# Reading a glutamate-lined strand: mutations in a small helical binder

How do you hold on to a protein surface that mixes negative charge with exposed aromatic rings? Acidic side chains invite lysine and arginine, but those residues pay a price for giving up water. Aromatic rings invite broad, greasy contacts, but only if the partner fits. A binder here has to do both at once.

The target is a DUF2958 domain-containing protein, possibly one domain of a longer chain. The binder is a 69-residue minibinder. Every structure and every outcome below is computed by a prediction model; nothing has been measured in an assay.

Target sequence: MTRGAAPVLLWCRKTASQGGCVMALLTEEIKKSLPALYSQEENKAPLARARFIDSLGDWSWYAIEFDGDNLFFGLVLGFERELGYFTLSEFEEVNQKAGFDRIQLDPDFTPVSVHEIQR

Starting binder sequence: MEEIIKEFLENFSPKEKEIFEKYFKEMESASIEEKKEILRKIRKKAKKSISVMKAGRIYQKFLDYLDSL

Here is the predicted structure of the unmutated complex.
């Protein structure tokens, strides 16, 4: 199993060894930066700390809170601009069914107030 | 339509189903344009109990059905 003999699994091997977080949808840095669910309820201008993008469609997700495992709360730009819940496992299911990284973590995103995110 | 309604309602408790069933009952006599607006309200209420993404996907199934008529 040389580096060139099985290239299709090289990426997944490294990702799986770290609980599926490092080069996939959620980095350890972002996970540590996200406050717990409900912690930002009294914050009138909470920060979005991660952005996920549908590479084939118009949807995007901005994470504000995370339960440490699977459940996000944040801003979703879908049919409308709205706050709500979404999950890491939903993103993983989309990517698994697609056979490629359809949903992607935006690597260049820096934290911004939810109010600065339009549309 | 009935299959999409069944798929939607399976995500909710019996108390929540009762709320949504009233909306679906209202849709029976509505025009296609009115049906789409009622479905938008259903989606917005559903996102309080299920993920925005799941609510949106089922909503799109309803819209695709109505556009096929």
């Amino acid at each position: 199993m040389t580096r060139g003999a099985a290239p299709v699994l090289l990426w997944c091997r490294k990702t799986a060894s770290q609980g599926g977080c490092v080069m996939a949808l959620l980095t350890e840095e972002i996970k540590k930066s996200l406050p717990a669910l409900y912690s930002q309820e009294e914050n009138k201008a909470p920060l979005a700390r991660a952005r996920f993008i549908d590479s084939l469609g118009d949807w995007s997700w901005y994470a504000i809170e995370f339960d440490g495992d699977n459940l996000f709360f944040g801003l979703v730009l879908g049919f409308e601009r709205e706050l709500g819940y979404f999950t890491l496992s939903e993103f993983e299911e989309v990517n698994q069914k697609a056979g490629f990284d359809r949903i992607q973590l935006d690597p260049d995103f820096t934290p911004v107030s939810v109010h600065e995110i339009q549309r | 339509m009935e299959e999409i309604i069944k798929e939607f309602l399976e995500n909710f408790s019996p108390k929540e189903k009762e709320i949504f069933e009233k909306y679906f009952k209202e849709m029976e006599s509505a025009s296609i344009e009115e049906k789409k607006e009622i479905l938008r309200k259903i989606r917005k209420k559903a996102k309080k109990s299920i993920s925005v993404m799941k609510a949106g996907r089922i909503y799109q199934k309803f819209l695709d059905y109505l556009d096929s008529l």

On the target, the site centers on a strand holding E82, L83, G84, Y85 and F86, with F79 and E80 in the loop before it and E90 and F91 on a nearby helix. The binder meets it with two helices and the loop between them. On helix 3, R40, R43, K44 and K47 face the acidic stretch. In the loop, S51 hydrogen-bonds to E90. On helix 4, V52 pairs backbone to backbone with Y85, M53 sits against W61, E90 and F91, and Y59 and Q60 cover F79.

Each mutant changes the baseline, meaning the best design so far. The starting binder is the first baseline.

## 1. Q60M

Q60 is on the binder's helix 4, where it lies against the target's F79. The mutation swaps a polar amide for a flexible, greasy side chain of similar length. Does binding survive Q60M intact?

Prediction: No, it weakens. The baseline stays. The model finds no placement for M60 that it trusts, so no new contact can be read. Greasiness alone evidently doesn't secure a better hold on F79, and the contacts don't say why.

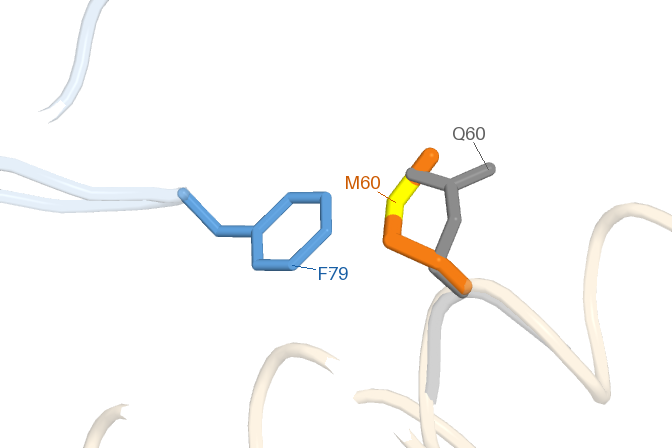
Q60M beside the target's F79, with the old side chain gray, the new one orange and the target blue; the mutant is laid onto the earlier pose. These views use one predicted model apiece and draw its polar contacts as dashes; the text goes by what most predictions agree on, which may be fewer bonds.

## 2. Y59H

Next to Q60, the binder's Y59 also rests on F79, ring near ring. Histidine keeps a ring, but a smaller and more polar one. Identify the impact of Y59H on the binding strength of this binder.

Prediction: Binding strength decreases, by a large margin, and the baseline is kept. H59 has no reliable modelled position. A likely reason is that the smaller, more polar ring is a poorer partner for F79.

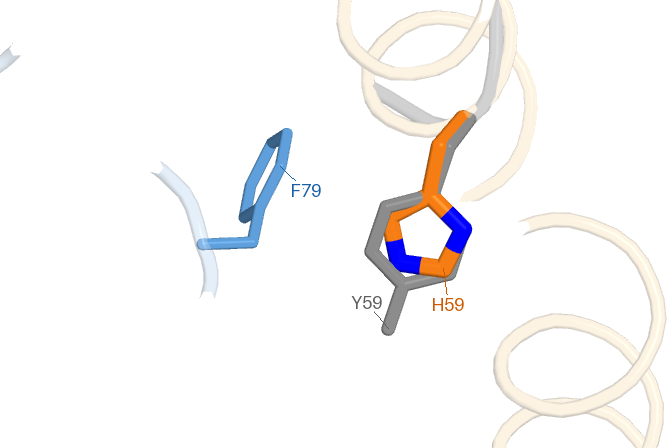
Y59H near the target's F79, laid onto the earlier pose.

## 3. R40M

R40, on the binder's helix 3, forms a salt bridge with the target's E80. Methionine is also long and flexible, but it carries no charge. What does R40M do to the binder's affinity for the target?

Prediction: Lowers it. The baseline is unchanged. The model can't place M40 with confidence. The loss fits the simple view that an uncharged side chain can't replace arginine's attraction to E80.

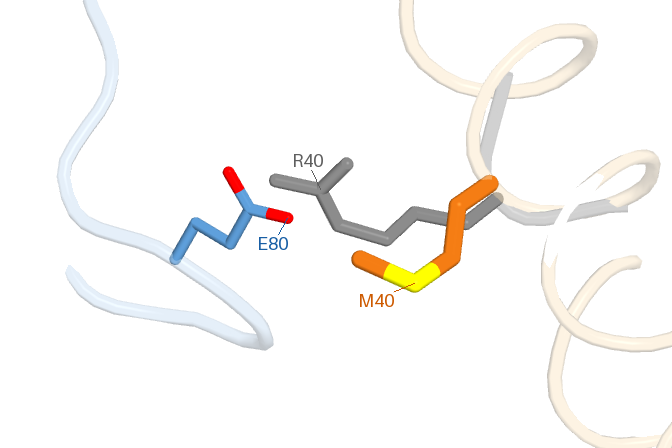
R40M facing the target's E80, laid onto the earlier pose.

## 4. R43M

One helical turn along, the binder's R43 does two jobs: it lies over F79 and forms salt bridges with E80 and E82. The mutation removes its charge. Does R43M strengthen the binding of the binder to the target?

Prediction: No, binding stays about the same, so the baseline carries on. In the new model M43 has no lasting contact with the target, and the binder's pose has changed. That shift may make up for the lost salt bridges, though the contacts don't show how.

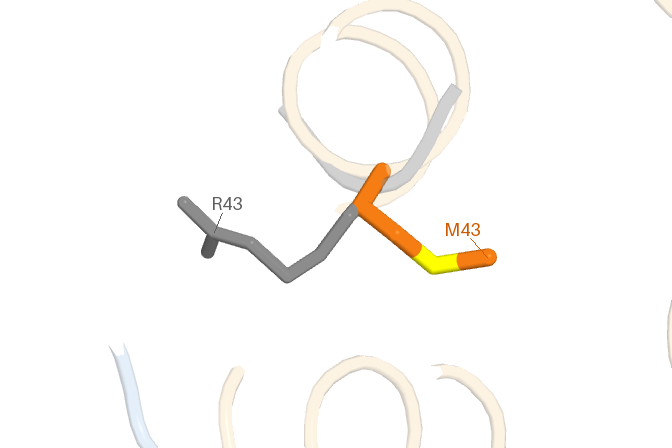
R43M with the old binder laid onto the new pose; no target residue is close enough to be drawn.

## 5. R40E

Back at R40, whose partner is the target's E80, this mutation goes beyond removing the positive charge and puts a negative one in its place. Is the R40E mutant going to bind the target worse?

Prediction: Yes, worse. The baseline holds. E40 gets no dependable pose. Two negative charges repel, so placing a glutamate where the baseline faces E80 probably costs binding.

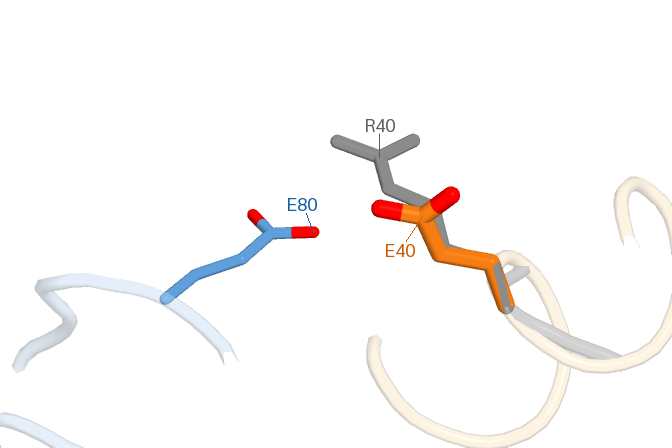
R40E facing the target's E80, laid onto the earlier pose.

## 6. Y59T

Y59 on helix 4, the binder's aromatic cover for F79, now becomes threonine. A hydroxyl remains, but the ring is gone and the side chain is much smaller. Would the binder bind better or worse after Y59T?

Prediction: Worse, and by a lot. The baseline stays in place. The model offers no trustworthy position for T59. The likely cause is lost aromatic surface, which a small side chain can't supply to F79.

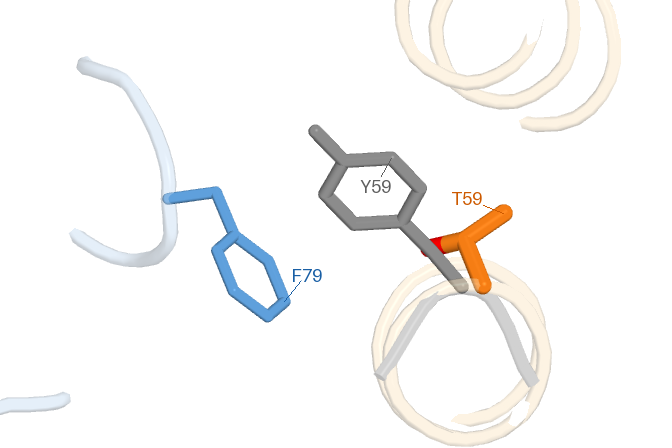
Y59T near the target's F79, laid onto the earlier pose.

## 7. K47R

K47 sits near the end of the binder's helix 3. Its side chain lies against E82 and hydrogen-bonds to the backbone of L83. Arginine keeps the positive charge but is bulkier. Does binding survive K47R intact?

Prediction: No, it weakens, and the baseline remains. R47 can't be positioned with confidence. Since the charge is conserved, the larger head group is a plausible culprit.

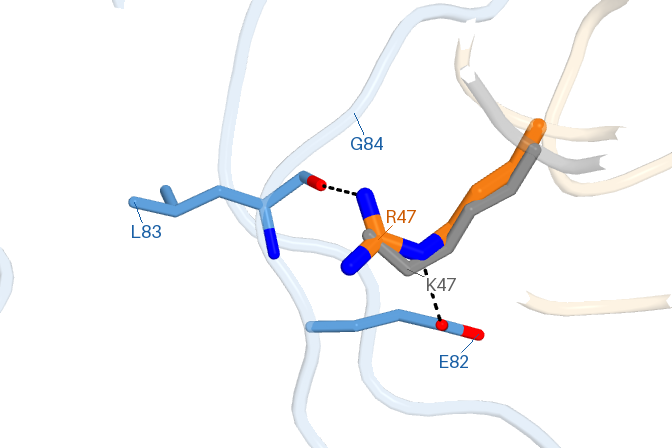
K47R with the target's E82, L83 and G84.

## 8. R43K

R43 returns, with its contact on F79 and its salt bridges to E80 and E82. Lysine keeps the positive charge but has a smaller charged group. Identify the impact of R43K on the binding strength of this binder.

Prediction: Binding strength probably decreases, though this call is less certain than most. The baseline is retained. K43 has no reliable pose. Lysine may be less able to serve F79 and two glutamates together, but the unchanged binding predicted for R43M, in a different pose, warns against a firm rule.

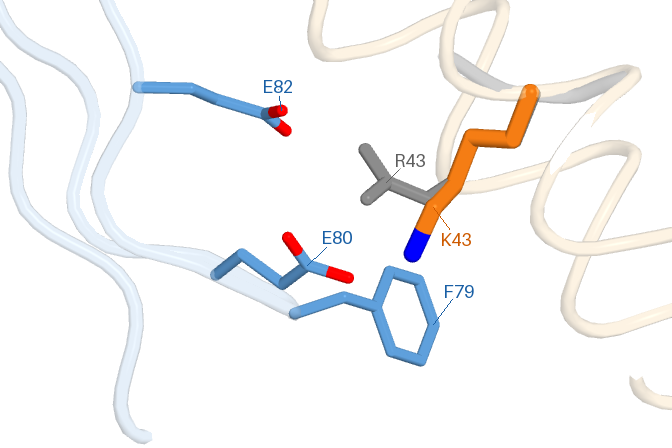
R43K near the target's F79, E80 and E82, laid onto the earlier pose.

## 9. K54I

K54, early in the binder's helix 4, only grazes the target's E90. Isoleucine would remove the charge and present a branched, greasy side chain. What does K54I do to the binder's affinity for the target?

Prediction: Lowers it. The baseline is not replaced. The model doesn't settle on a believable position for I54. A greasy residue has little to offer the charged E90, which may be part of the cost.

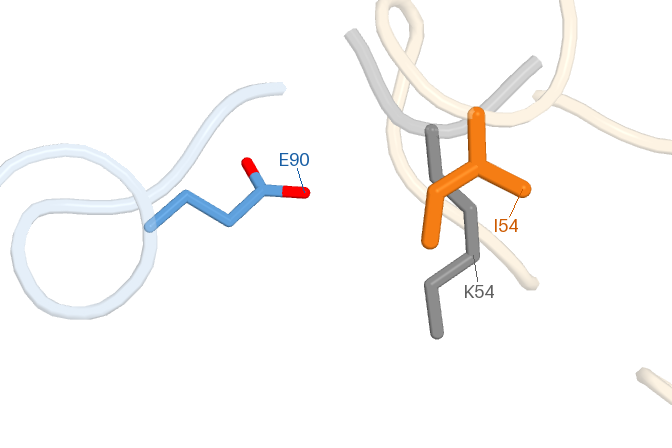
K54I beside the target's E90.

## 10. K44L

K44, on helix 3 between R43 and K47, forms a salt bridge with the target's E80. Leucine gives up that charge entirely. Does K44L strengthen the binding of the binder to the target?

Prediction: No, binding stays about the same, and the baseline goes on as before. L44 makes only slight contact with E82. The salt bridge from K44 seems to add little here, perhaps because other positive residues face the same glutamates.

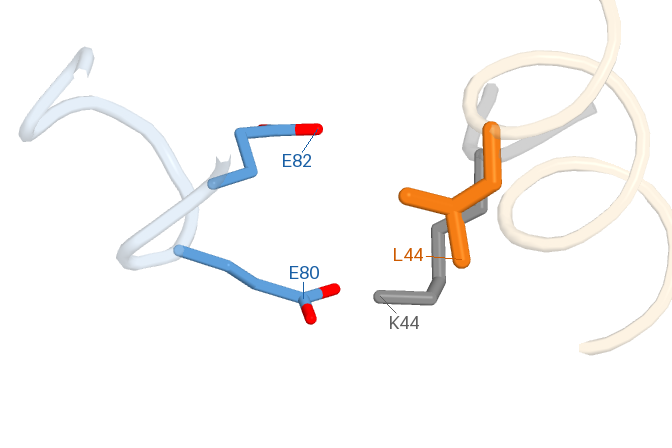
K44L with the target's E80 and E82.

## 11. M53Y

M53, on the binder's helix 4, reaches into a patch made by the target's W61, E90 and F91. Tyrosine would bring a bulkier, more rigid side chain with a hydroxyl. Is the M53Y mutant going to bind the target worse?

Prediction: Yes, far worse. The baseline survives. Y53 has no confident placement. The slim, flexible methionine probably fits among these residues in a way that a rigid ring can't.

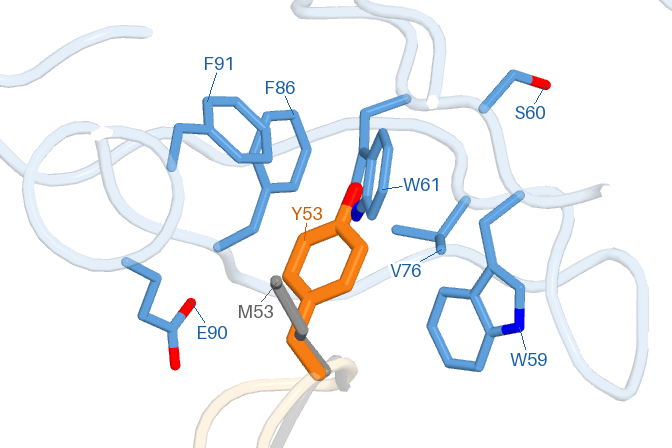
M53Y among target residues including W61, E90 and F91, laid onto the earlier pose.

## 12. K54H

K54 comes up again, with its faint contact to E90. Histidine is shorter than lysine, and its ring is polar and only sometimes charged. Would the binder bind better or worse after K54H?

Prediction: Better, by a large margin. K54H is carried forward and becomes the new baseline. H54 still only brushes E90, while elsewhere the binder's K44 gains a salt bridge with E82. That gain may contribute, but these contacts don't explain so large an effect.

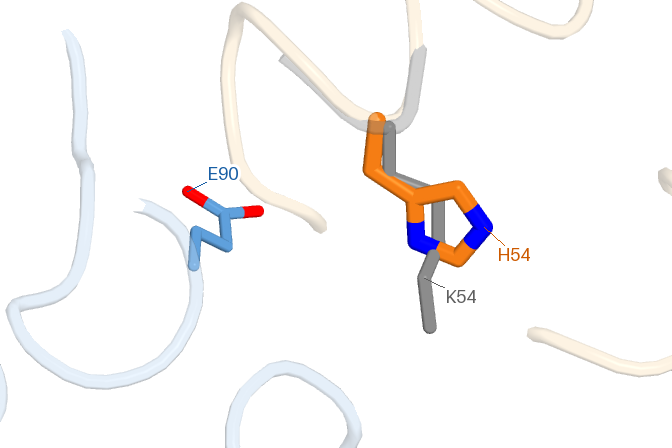
K54H beside the target's E90, with the old binder laid onto the new pose.

## 13. S51T

S51 lies in the loop between the binder's helices 3 and 4 and hydrogen-bonds to the target's E90. Threonine keeps the hydroxyl and adds a methyl group. Does binding survive S51T intact?

Prediction: Yes, and it improves. The baseline now carries S51T along with K54H. T51 keeps the hydrogen bond to E90 and also lies against Y85, F86 and E90. The extra methyl likely adds greasy contact without giving up the polar one.

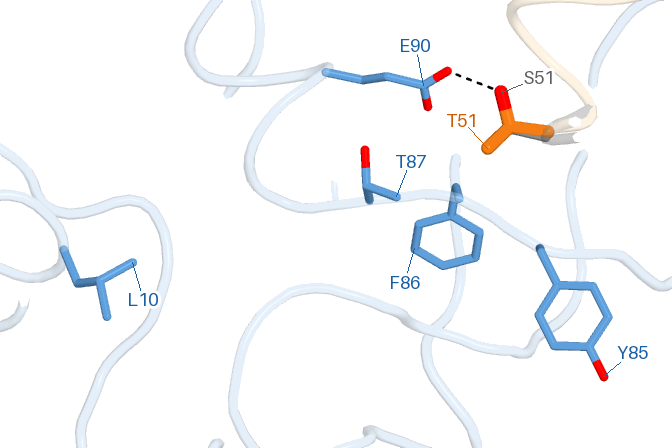
S51T with target residues including Y85, F86 and E90.

## 14. Y59D

Y59, still resting on F79 in the updated baseline, is now changed to aspartate, which is small and negatively charged. Identify the impact of Y59D on the binding strength of this binder.

Prediction: Binding strength decreases sharply. The baseline is untouched. D59 gets no pose worth trusting. A charged side chain without a ring is a poor match for F79, and the target's nearby acidic residues may make it less welcome still.

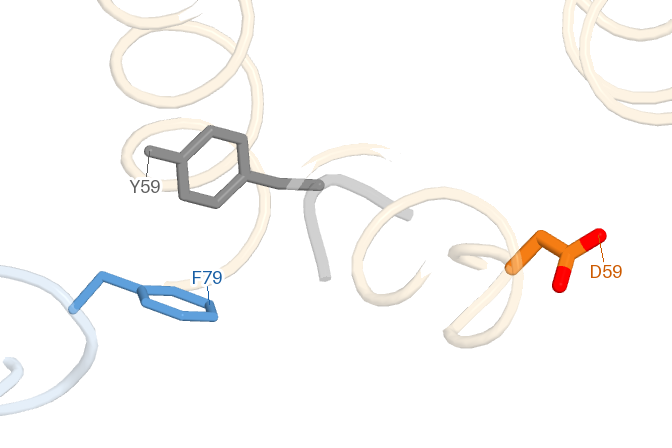
Y59D near the target's F79, laid onto the earlier pose.

## 15. T51F

T51 now touches Y85, F86 and E90 and holds its hydrogen bond to E90. Phenylalanine would add a ring near the target's own rings, but it has no hydroxyl. What does T51F do to the binder's affinity for the target?

Prediction: Lowers it, by a large margin. The baseline keeps T51. The model can't give F51 a credible position. Either the lost hydroxyl or the added bulk could be to blame, and this mutant doesn't separate them.

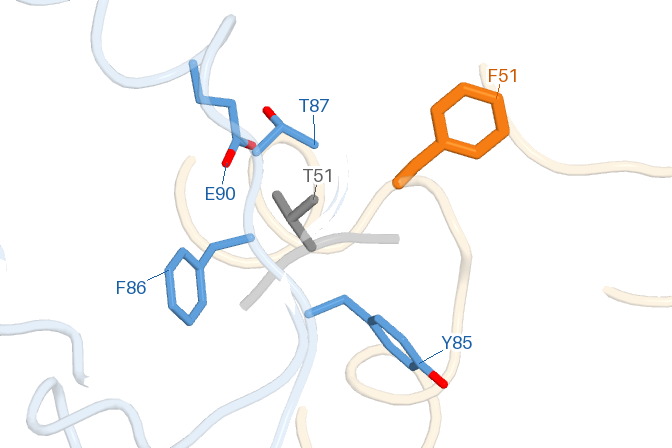
T51F among target residues including Y85, F86 and E90, laid onto the earlier pose.

## 16. K44R

In the current baseline, the binder's K44 forms salt bridges with both E80 and E82. Arginine keeps the charge in a larger group. Does K44R strengthen the binding of the binder to the target?

Prediction: No, binding stays about the same. The baseline keeps K44. R44 holds its salt bridge with E80 but not the one with E82, and the binder's R40 loses its own link to E80. Neighboring positive charges may be sharing the same glutamates, so that rearranging them changes little.

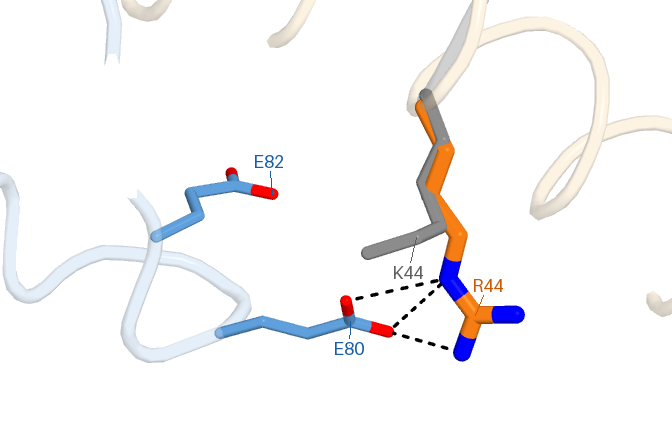
K44R with the target's E80 and E82.

## 17. K47I

K47 still lies against E82 and hydrogen-bonds to the backbone of L83. Isoleucine can't make that hydrogen bond and carries no charge. Is the K47I mutant going to bind the target worse?

Prediction: No, better. K47I joins K54H and S51T in the new baseline. I47 still packs against E82, while the bond to L83's backbone is gone. A compact, uncharged side chain may suit this spot because it has no charge to strip of water.

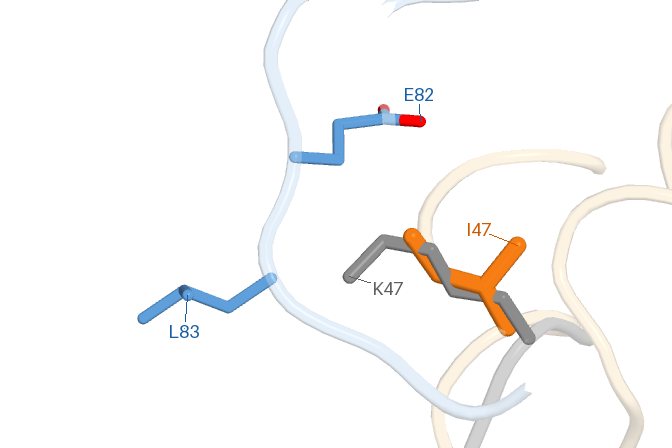
K47I with the target's E82 and L83.

## 18. K44L

K44L is tried again, this time in the improved baseline, where K44 has salt bridges to both E80 and E82. Would the binder bind better or worse after K44L?

Prediction: Neither; it should be similar. The baseline retains K44. L44 now packs on E82 in place of the two salt bridges. Greasy contact with the carbon part of the glutamate may offset the lost charge pairing.

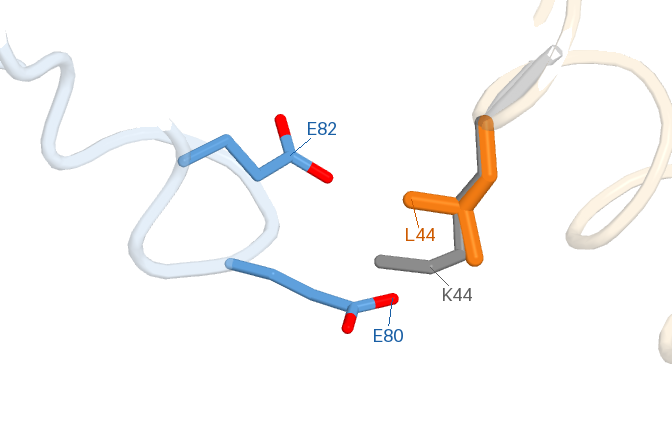
K44L with the target's E80 and E82, the old binder laid onto the new pose.

## 19. T51I

T51 contacts Y85, F86 and E90 and hydrogen-bonds to E90. Isoleucine is also branched and only slightly larger, but it lacks the hydroxyl. Does binding survive T51I intact?

Prediction: No, it weakens greatly, and the baseline stands. I51 has no confident pose. Because isoleucine resembles threonine in shape, the missing hydroxyl, and with it the hydrogen bond to E90, is the likeliest reason.

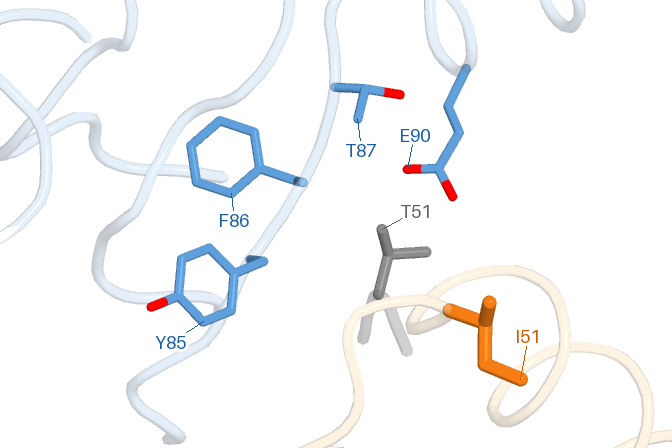
T51I among target residues including Y85, F86 and E90, laid onto the earlier pose.

## The best design, and what this target wants

The overall best is the starting binder with K54H + S51T + K47I, predicted to bind far better than the start.

Final binder sequence: MEEIIKEFLENFSPKEKEIFEKYFKEMESASIEEKKEILRKIRKKAIKSITVMHAGRIYQKFLDYLDSL

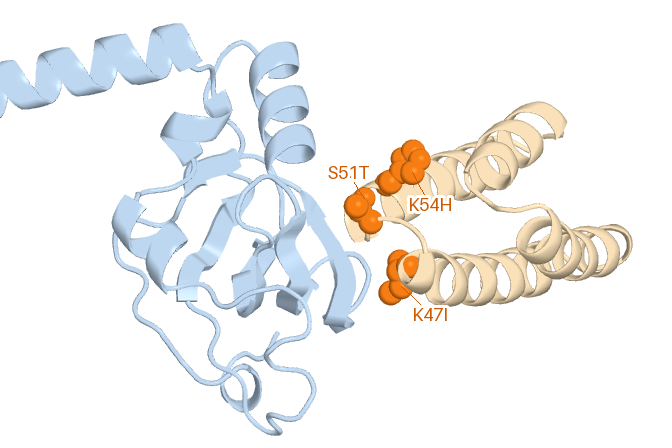
The whole final complex, target pale blue and binder pale orange, with the changed side chains K47I, S51T and K54H as orange spheres.

The predictions favor a binder that treats this site as several small neighborhoods.

Over F79, they favor a large aromatic residue at position 59: histidine, threonine and aspartate are all predicted to be far worse than tyrosine. Glutamine is preferred to methionine beside it at 60.

Facing E80 and E82, positive charge helps in some places and not others. At 40, arginine is favored over both methionine and glutamate, so avoid a negative charge there. At 43, arginine is a sensible default, but the evidence is mixed: lysine is probably worse, while methionine comes out level in a changed pose. Position 44 is forgiving, with lysine, arginine and leucine all predicted to be similar. At 47, compact isoleucine beats lysine, and arginine, tested in the earlier baseline, falls below it. More charge is not automatically better, even beside a glutamate.

Near E90, position 51 wants a small side chain with a hydroxyl. Threonine is favored over serine, and the greasy isoleucine and phenylalanine are best avoided. At 54, histidine is strongly favored over lysine, and isoleucine is disfavored, though the contacts leave the reason open. At 53, flexible methionine is favored over tyrosine among W61, E90 and F91.

The broader lesson is to match each side chain to its immediate surroundings: keep the hydroxyl that meets E90, keep the ring that covers F79, and don't assume that every glutamate needs its own positive partner.